Changes to a minibinder against Dethiosulfovibrio acyl-ACP thioesterase

The target was the acyl-ACP thioesterase of Dethiosulfovibrio.

Target sequence: MTMDPWLEDFRLRIYEVGPDGLATATTIMNVFQEAASHHAESLDMGYPQLSPRSIGWALTKFRLTMVRYPRYGETVTIRTWPRAGKRIFAYRDVEFSVNGERVGIGSSVWCLLDLQARKALSLAKALDGFPCRDERLFPDEIPSVPSCDGAWEWCWSATPRFSELDLNGHVNNSVYLGWAVEPLPRDYPLSRMPREILFAFKREISSDMEVFSRASRMGDNLTVHSLEDRDGGELAKVSIKWL

Starting binder sequence: SEELQAFAEELRERINDEEEREAVRRLLAELENARPEEIDNLVEQFLELMSRLLEANGGSFLDFLSEFEEFSVSQDDEQIIEMMASFLRRILRR

Structure prediction before any mutation:
């Protein structure tokens, strides 16, 4: 028997939209992560249940495909569920709807970490069951994020701000997306819609780390991005197909 | 995959602790005699060893996990065991 999906509504607020009055991709990712957290809590595998055990979920990959971005004042209905896990890897799909019409879908890969021992945990050993749903929104696994095949066209850098830290004192995953697009010419994201986004999360960003965001075009309407430390070590990779 | 081989090569170059090398040899011996039904325990041991080695030698365990998931999602158990064994053999090459 397959579990029912989690359903949750989020009315977009004024600070969750960009200058064009549309939800940002960062907002879509935050809305997903909030709904996923609530669903995990309802299954006794969320932050309140795991943090006393020094256990946490780490996002490793994320894919998002959007038909359109919701407008200020619209309510986004989230429909999300875990798929069957594989050893240490957990999978979660998400659908975004407005007024009963799908506006986007996503898929994600997570692993469960012992935060003190810094090791991956088997889902079967660490959790009391792992309920899941058979439905898949994407027929394929999340593709590899493509690498830049030439010199980087644009670069930006920052150190994390206090407001960018999550409950665990780490940079929130959605901040990575914001930083990935910062190097782009300002008109680029304002005149285009991110249709498909691929994320690979490679290393946590500490509060005192300077982060270098590099971006380049790779053909028509595709940009590739790397977040790097000072020594060129990859912290995350992003690709965006624009419409 | 080229990305996983790069991790093995980095570890080969950076490991200079004999206890770490011995841990690699022990797990390789288990993998060379492994049966497919042992896969979950062996993957767990492999990932625990990778966590320790990468943390001790300046690598990223989350990056490794992402590459391991990408490879393993399309492979059967015997292929995963062979990849893990090949990875460890590369670490030990001198």
């Amino acid at each position: 028997m397959t579990m029912d999906p989690w359903l949750e509504d989020f009315r977009l607020r004024i600070y969750e939209v960009g200058p064009d009055g549309l939800a940002t991709a960062t907002t879509i990712m935050n809305v997903f992560q909030e709904a996923a957290s609530h669903h995990a809590e309802s299954l006794d595998m969320g932050y309140p249940q795991l943090s006393p055990r020094s256990i946490g979920w780490a996002l490793t990959k994320f894919r998002l495909t959007m038909v359109r971005y919701p407008r200020y004042g619209e309510t986004v209905t989230i429909r999300t569920w875990p798929r069957a896990g594989k050893r240490i890897f957990a999978y979660r799909d998400v659908e975004f709807s407005v007024n009963g019409e799908r506006v986007g879908i996503g898929s994600s890969v997570w692993c469960l970490l012992d935060l003190q021992a810094r090791k991956a945990l088997s889902l079967a050993k660490a959790l009391d069951g792992f309920p899941c749903r058979d439905e898949r929104l994407f027929p394929d696994e999340i593709p590899s994020v493509p690498s830049c095949d030439g010199a980087w066209e644009w670069c930006w850098s920052a150190t994390p701000r206090f407001s960018e830290l999550d409950l665990n004192g780490h940079v929130n995953n959605s901040v990575y997306l914001g930083w990935a697009v910062e190097p782009l010419p300002r008109d680029y994201p304002l005149s285009r819609m991110p249709r498909e986004i691929l994320f690979a999360f490679k290393r946590e960003i500490s509060s005192d780390m300077e982060v270098f965001s590099r971006a380049s075009r790779m053909g028509d309407n595709l940009t590739v991005h790397s977040l790097e430390d000072r020594d060129g070590g990859e912290l995350a990779k992003v690709s965006i197909k624009w419409l | 995959s080229e990305e996983l081989q790069a991790f093995a090569e980095e570890l080969r170059e950076r490991i200079n602790d004999e206890e770490e090398r011995e841990a690699v040899r022990r797990l390789l011996a288990e993998l060379e005699n492994a049966r497919p039904e042992e896969i979950d325990n062996l993957v767990e041991q492999f990932l625990e060893l990778m966590s320790r080695l990468l943390e001790a030698n300046g690598g990223s365990f989350l990056d490794f996990l992402s590459e391991f998931e990408e490879f393993s999602v399309s492979q059967d158990d015997e292929q995963i065991i062979e990849m893990m064994a090949s990875f460890l053999r590369r670490i030990l090459r001198r």

All structures and shifts in binding were computed predictions, and none was checked by experiment.

1. With F to W at position 61, F to N at 68 and E to K at 70, the predicted complex was far looser than with the starting design, which remained the running best. Binder F61 had rested against target K119 and A120, F68 against target F89, and E70 had formed a salt bridge with target K61. The variant could not be placed reliably, so charge repulsion and lost aromatic packing were only plausible causes.

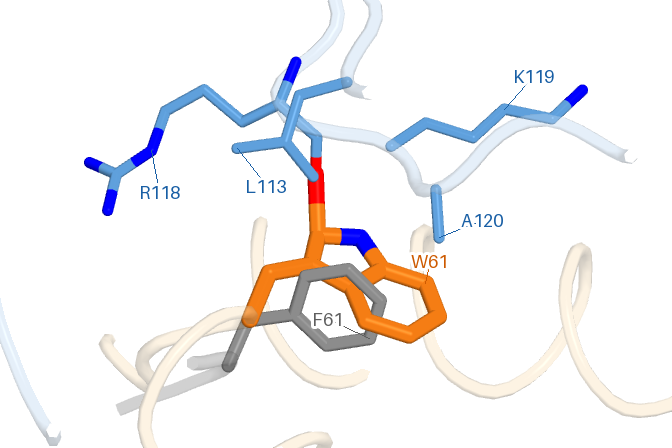
F to W at position 61 beside target K119 and A120, with the old side chain gray, the new one orange and target residues blue. In every panel, a dashed line is a polar contact in that particular model; the description keeps to bonds found in a majority of the models.

2. D to F at position 40, D to E at 63 and E to D at 69: predicted binding deteriorated sharply versus the running best. The original acids had paired with target R87, K202 and K61, respectively. No dependable arrangement emerged, though a shorter side chain at 69 may have struggled to reach target F89, Y91 and V109.

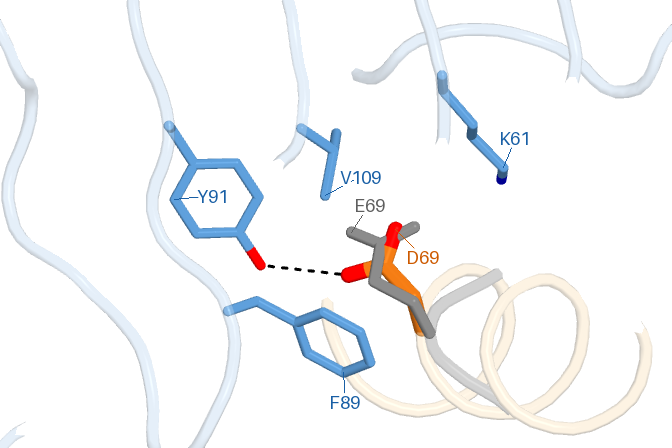
E to D at position 69, with target K61, F89, Y91 and V109.

3. In terms of predicted binding, E to R at position 44 with V to A at 73 was a step backward from the running best. Binder R44 lay against target S122, giving up the salt bridge to K125, while binder A73 traded packing against target E141 for a backbone hydrogen bond to K86. Binder D40 and E48 also lost salt bridges, suggesting a poorer match to this basic surface.

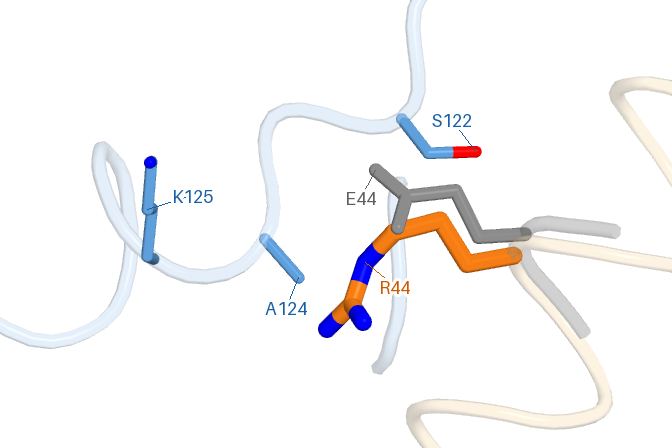
E to R at position 44, with target S122, A124 and K125.

4. When S to D at position 51 and S to M at 66 were made, recognition of the target was predicted to deteriorate greatly. Binder S51 had hydrogen-bonded to the backbone of target R118, whereas S66 had only grazed target T60 and K61. Aspartate lacks serine's donor hydroxyl, but without a credible model neither change could be blamed.

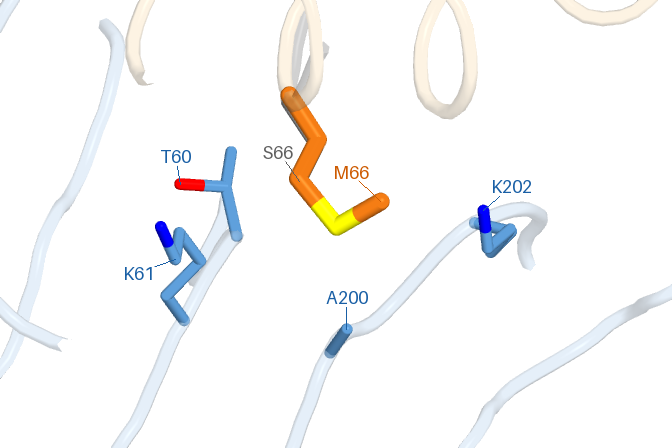
S to M at position 66, with target T60, K61, A200 and K202.

5. Versus the running best, D to N at position 63 with I to V at 80 was predicted to bind far better, and both changes were carried forward. Binder N63 kept the backbone pairing with target K202 and replaced the salt bridge with a hydrogen bond, shedding a negative charge near target E234. Binder V80 and I39 settled against target R87, although D40 lost its bridge there. Relieved repulsion and closer packing may both have contributed.

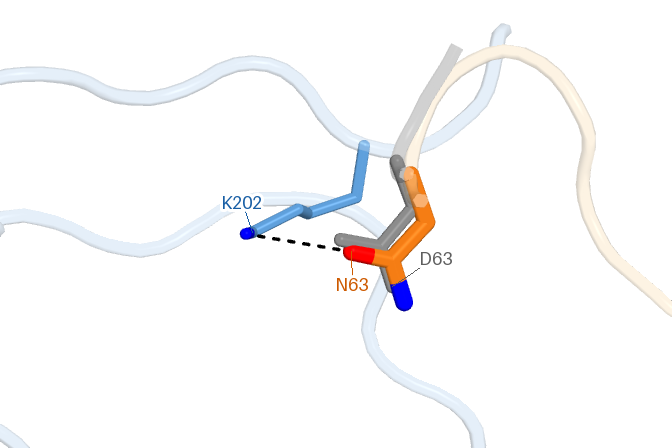
D to N at position 63, with target K202.

6. Relative to the new running best, E to A at position 48, S to N at 60 and D to Y at 77 made the modelled interaction weaker. Binder A48 and Y77 could not maintain the salt bridges to target K119 and R87. Binder N60 leaned on target R203, losing serine's hydrogen bond to the K202 backbone. Any of these polar losses could have mattered.

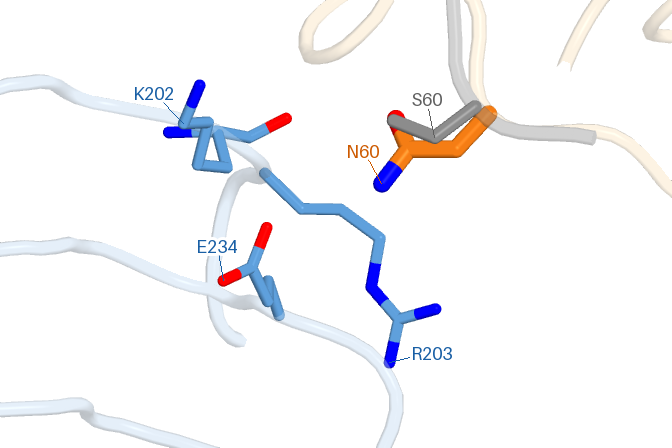
S to N at position 60, with target K202, R203 and E234.

7. The complex bearing L to F at positions 47, 62 and 65 was predicted to be looser than with the running best. The rings reached additional target residues: binder F47 met F89, binder F62 met A58, L113 and F201, and binder F65 met T60, I88 and A120. This broader hydrophobic contact did not explain the decline.

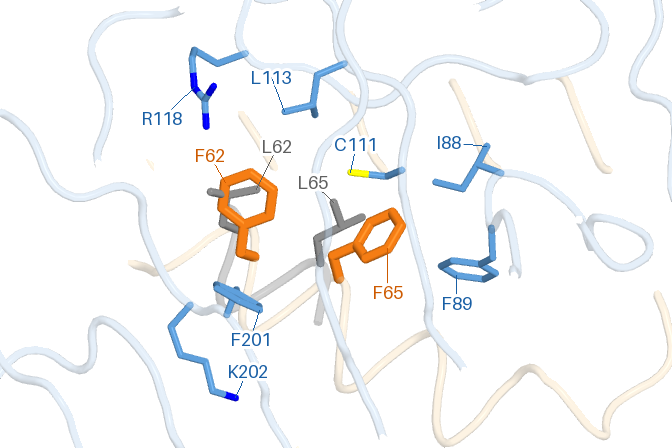
L to F at positions 62 and 65, with target I88, F89, C111, L113 and F201.

8. N to V at position 63, V to G at 73 and Q to N at 75: computed binding fell steeply versus the running best. Binder V63 retained backbone pairing with target K202 but lacked asparagine's additional hydrogen bond. Binder G73 surrendered packing against target Y91 and E141, and N75 lost the backbone bond to target R87. Glycine might also have destabilized the helix.

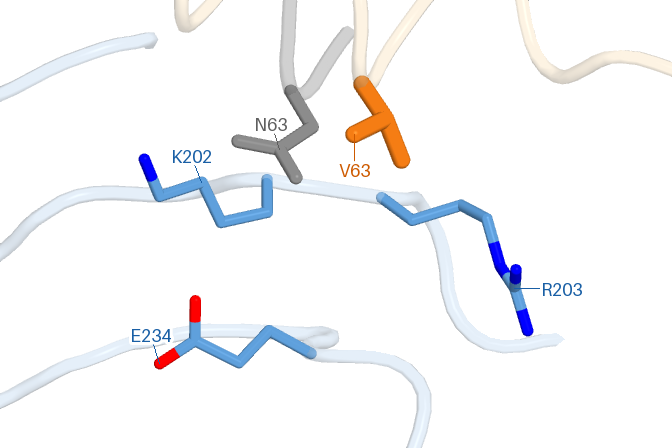
N to V at position 63, with target K202, R203 and E234.

9. For predicted binding, S to M at position 72 with D to W at 77 was a large step backward from the running best. Binder M72 lay against target K86 and F89, but W77 found no lasting partner. Target R87 lost its salt bridge to binder position 77 and its bonds to the backbone at 72 and 75, which a restored bridge from binder D40 apparently could not offset.

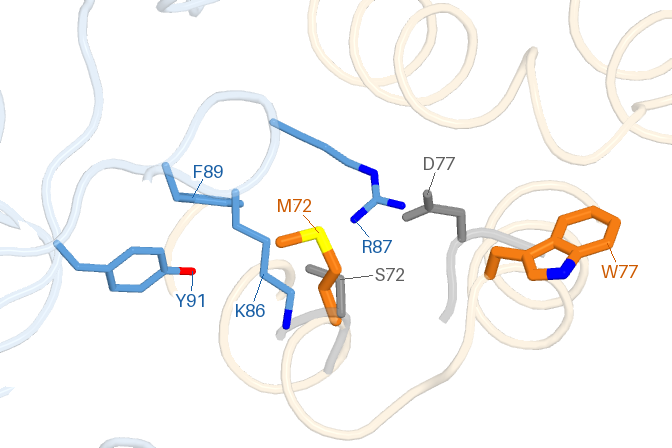
S to M at position 72 and D to W at 77, with target K86, R87 and F89.

10. Once L to N at position 62 and D to N at 77 were made, recognition was expected to deteriorate from the running best. Binder L62 had nestled against target K202 and R203, which N62 merely brushed. Binder N77 held target R87 by a hydrogen bond instead of a salt bridge. Lost packing, lost charge or both may have been responsible.

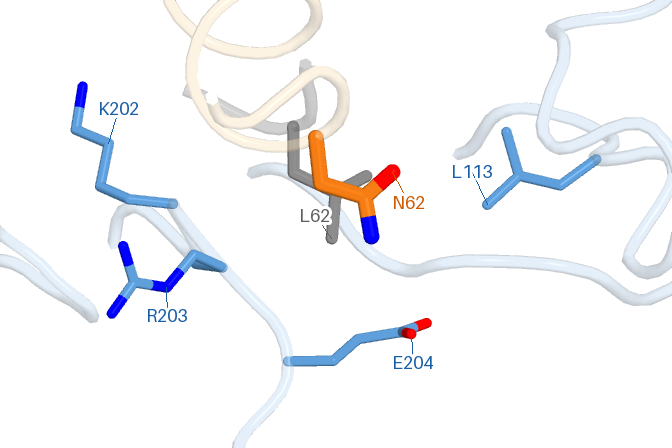
L to N at position 62, with target L113, K202, R203 and E204.

11. Versus the running best, N to K at position 41, S to P at 66 and E to T at 69 gave far worse predicted binding. Binder N41 had hydrogen-bonded to target K125, and E69 to target Y91. The variant's placement was uncertain, but proline within a helix, lysine near another lysine and threonine's short reach were all possible liabilities.

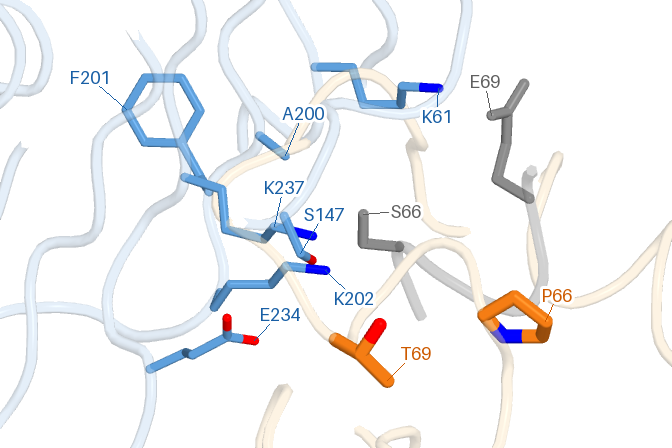
E to T at position 69 and S to P at 66, laid onto the earlier design's pose, with target K61, A200, F201 and K202.

12. Relative to the running best, S to E at position 66, E to H at 69 and E to S at 70 made the predicted interaction stronger, and all were carried forward. Where serine had scarcely reached the target, binder E66 bridged target K61 and K202 and lay against T60 and A200. Binder H69 preserved contact with target F89, Y91 and V109 and, like S70, hydrogen-bonded to target K61. Moving the acid to 66 plausibly compensated for the salt bridge lost at 70.

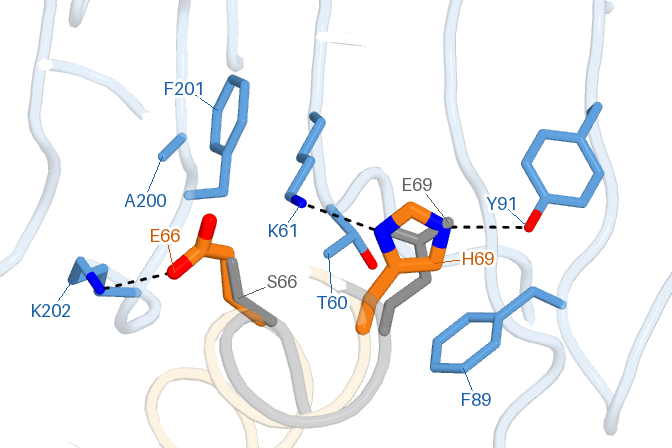
E to H at position 69 and S to E at 66, with target K61, F89, Y91 and K202.

13. With I to Q at position 39 and E to K at 66, the predicted complex was much looser than with the new running best. Binder I39 had rested on target R87, and E66 had paired with target K61 and K202. No trustworthy structure resulted, although a positive charge between those lysines would probably be repelled.

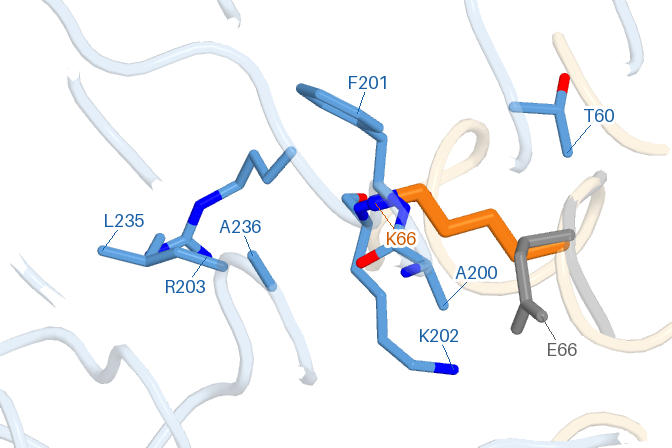
E to K at position 66, superimposed on the earlier design's pose, with target T60, A200, K202 and R203.

14. A to K at position 6, N to D at 41 and E to D at 55: predicted binding held about steady, and the running best was retained. Binder position 6 made no lasting contact before or after, and D55 preserved the salt bridge to target R118. Binder D41 turned a hydrogen bond with target K125 into a salt bridge, with no evident net benefit.

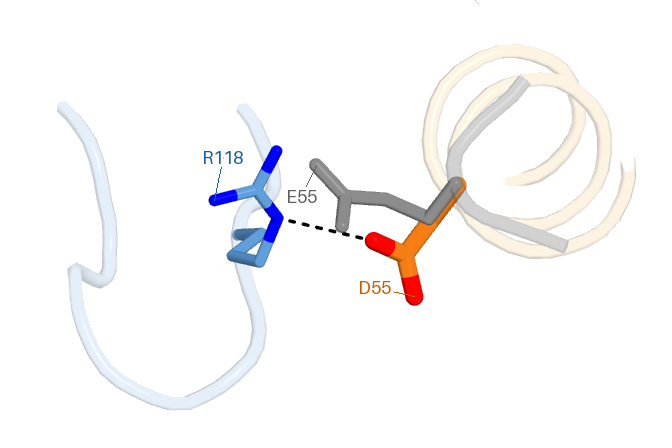
E to D at position 55, with target R118.

15. In terms of modelled binding, E to R at position 44, E to D at 48 and F to Y at 68 fell far behind the running best. Binder R44 put a positive charge beside target K125, and the shorter D48 lost the salt bridge to target K119. Binder Y68 still met target F89, so disrupted charge pairing seemed the likelier cause, though binder H69 also lost hold of target K61.

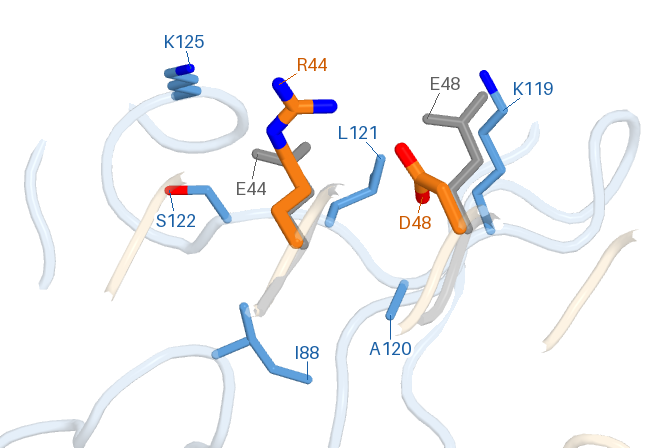
E to R at position 44 and E to D at 48, with target K119, S122 and K125.

16. When L to I at position 47 and S to N at 72 were made, predicted recognition dropped far below the running best. Binder I47 kept contact with target I88 but lost A120. Binder N72 hydrogen-bonded to target R87, yet the backbone bonds from binder 72 and 75 and the packing from V80 disappeared. Altered side-chain shapes may have disturbed the fit around that arginine.

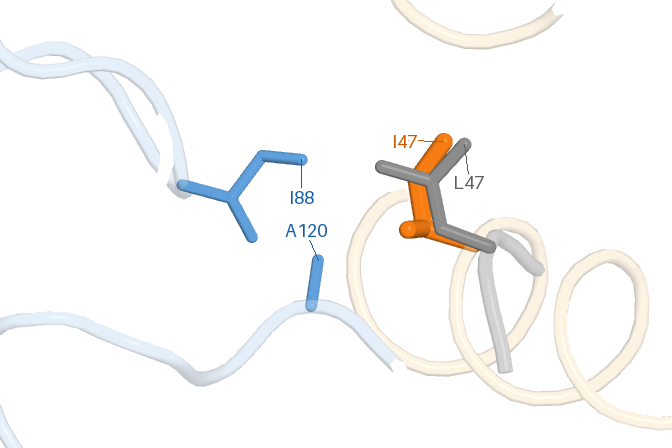
L to I at position 47, with target I88 and A120.

17. Relative to the running best, N to R at position 63 with E to L at 67 made the computed interaction weaker. Binder R63 gained a salt bridge to target E234 and kept its backbone pairing with K202. However, that target lysine lost asparagine's additional hydrogen bond and the bridge from binder E67, which perhaps outweighed the gain.

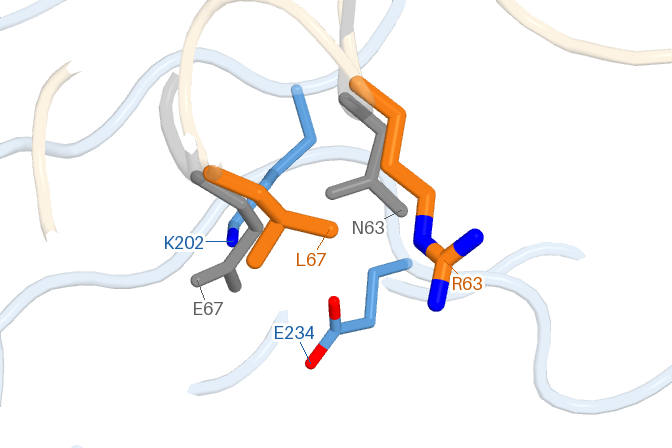
N to R at position 63 and E to L at 67, with target K202 and E234.

The best design overall was variant 12, which combined D to N at position 63, S to E at 66, E to H at 69, E to S at 70 and I to V at 80. It was predicted to bind far better than the starting design, with a confidently modelled interface.

Final binder sequence: SEELQAFAEELRERINDEEEREAVRRLLAELENARPEEIDNLVEQFLELMSRLLEANGGSFLNFLEEFHSFSVSQDDEQVIEMMASFLRRILRR

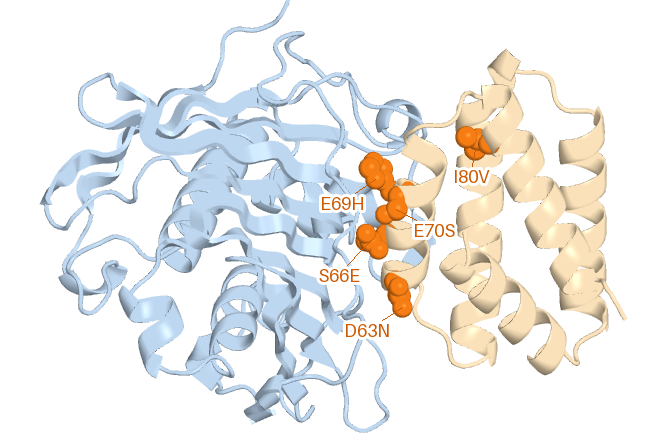
The whole final complex, with the target pale blue, the binder pale orange and side chains that differ from the start as orange spheres.

The predictions favored acidic binder residues facing the target's basic ones: E44 at K125, E48 at K119, E or D at position 55 beside R118, E66 between K61 and K202, E67 at K202 and D77 at R87. Neutral polar residues suited other sites, notably binder N63 against target K202 near acidic E234, H69 against target K61 and Y91, and serines at 51, 60, 70 and 72. Binder L47, F61, L65 and F68 covered the hydrophobic patch of target I88, F89, C111 and A120, flanked by binder L62 and V80.

The predictions disfavored variants with positive charge at binder positions 44, 66 or 70, no acid at 77, phenylalanines replacing the interface leucines, larger residues at 72, or proline or glycine in the helix spanning 61 to 73. Because every variant combined changes, these preferences remained inferences for any single position.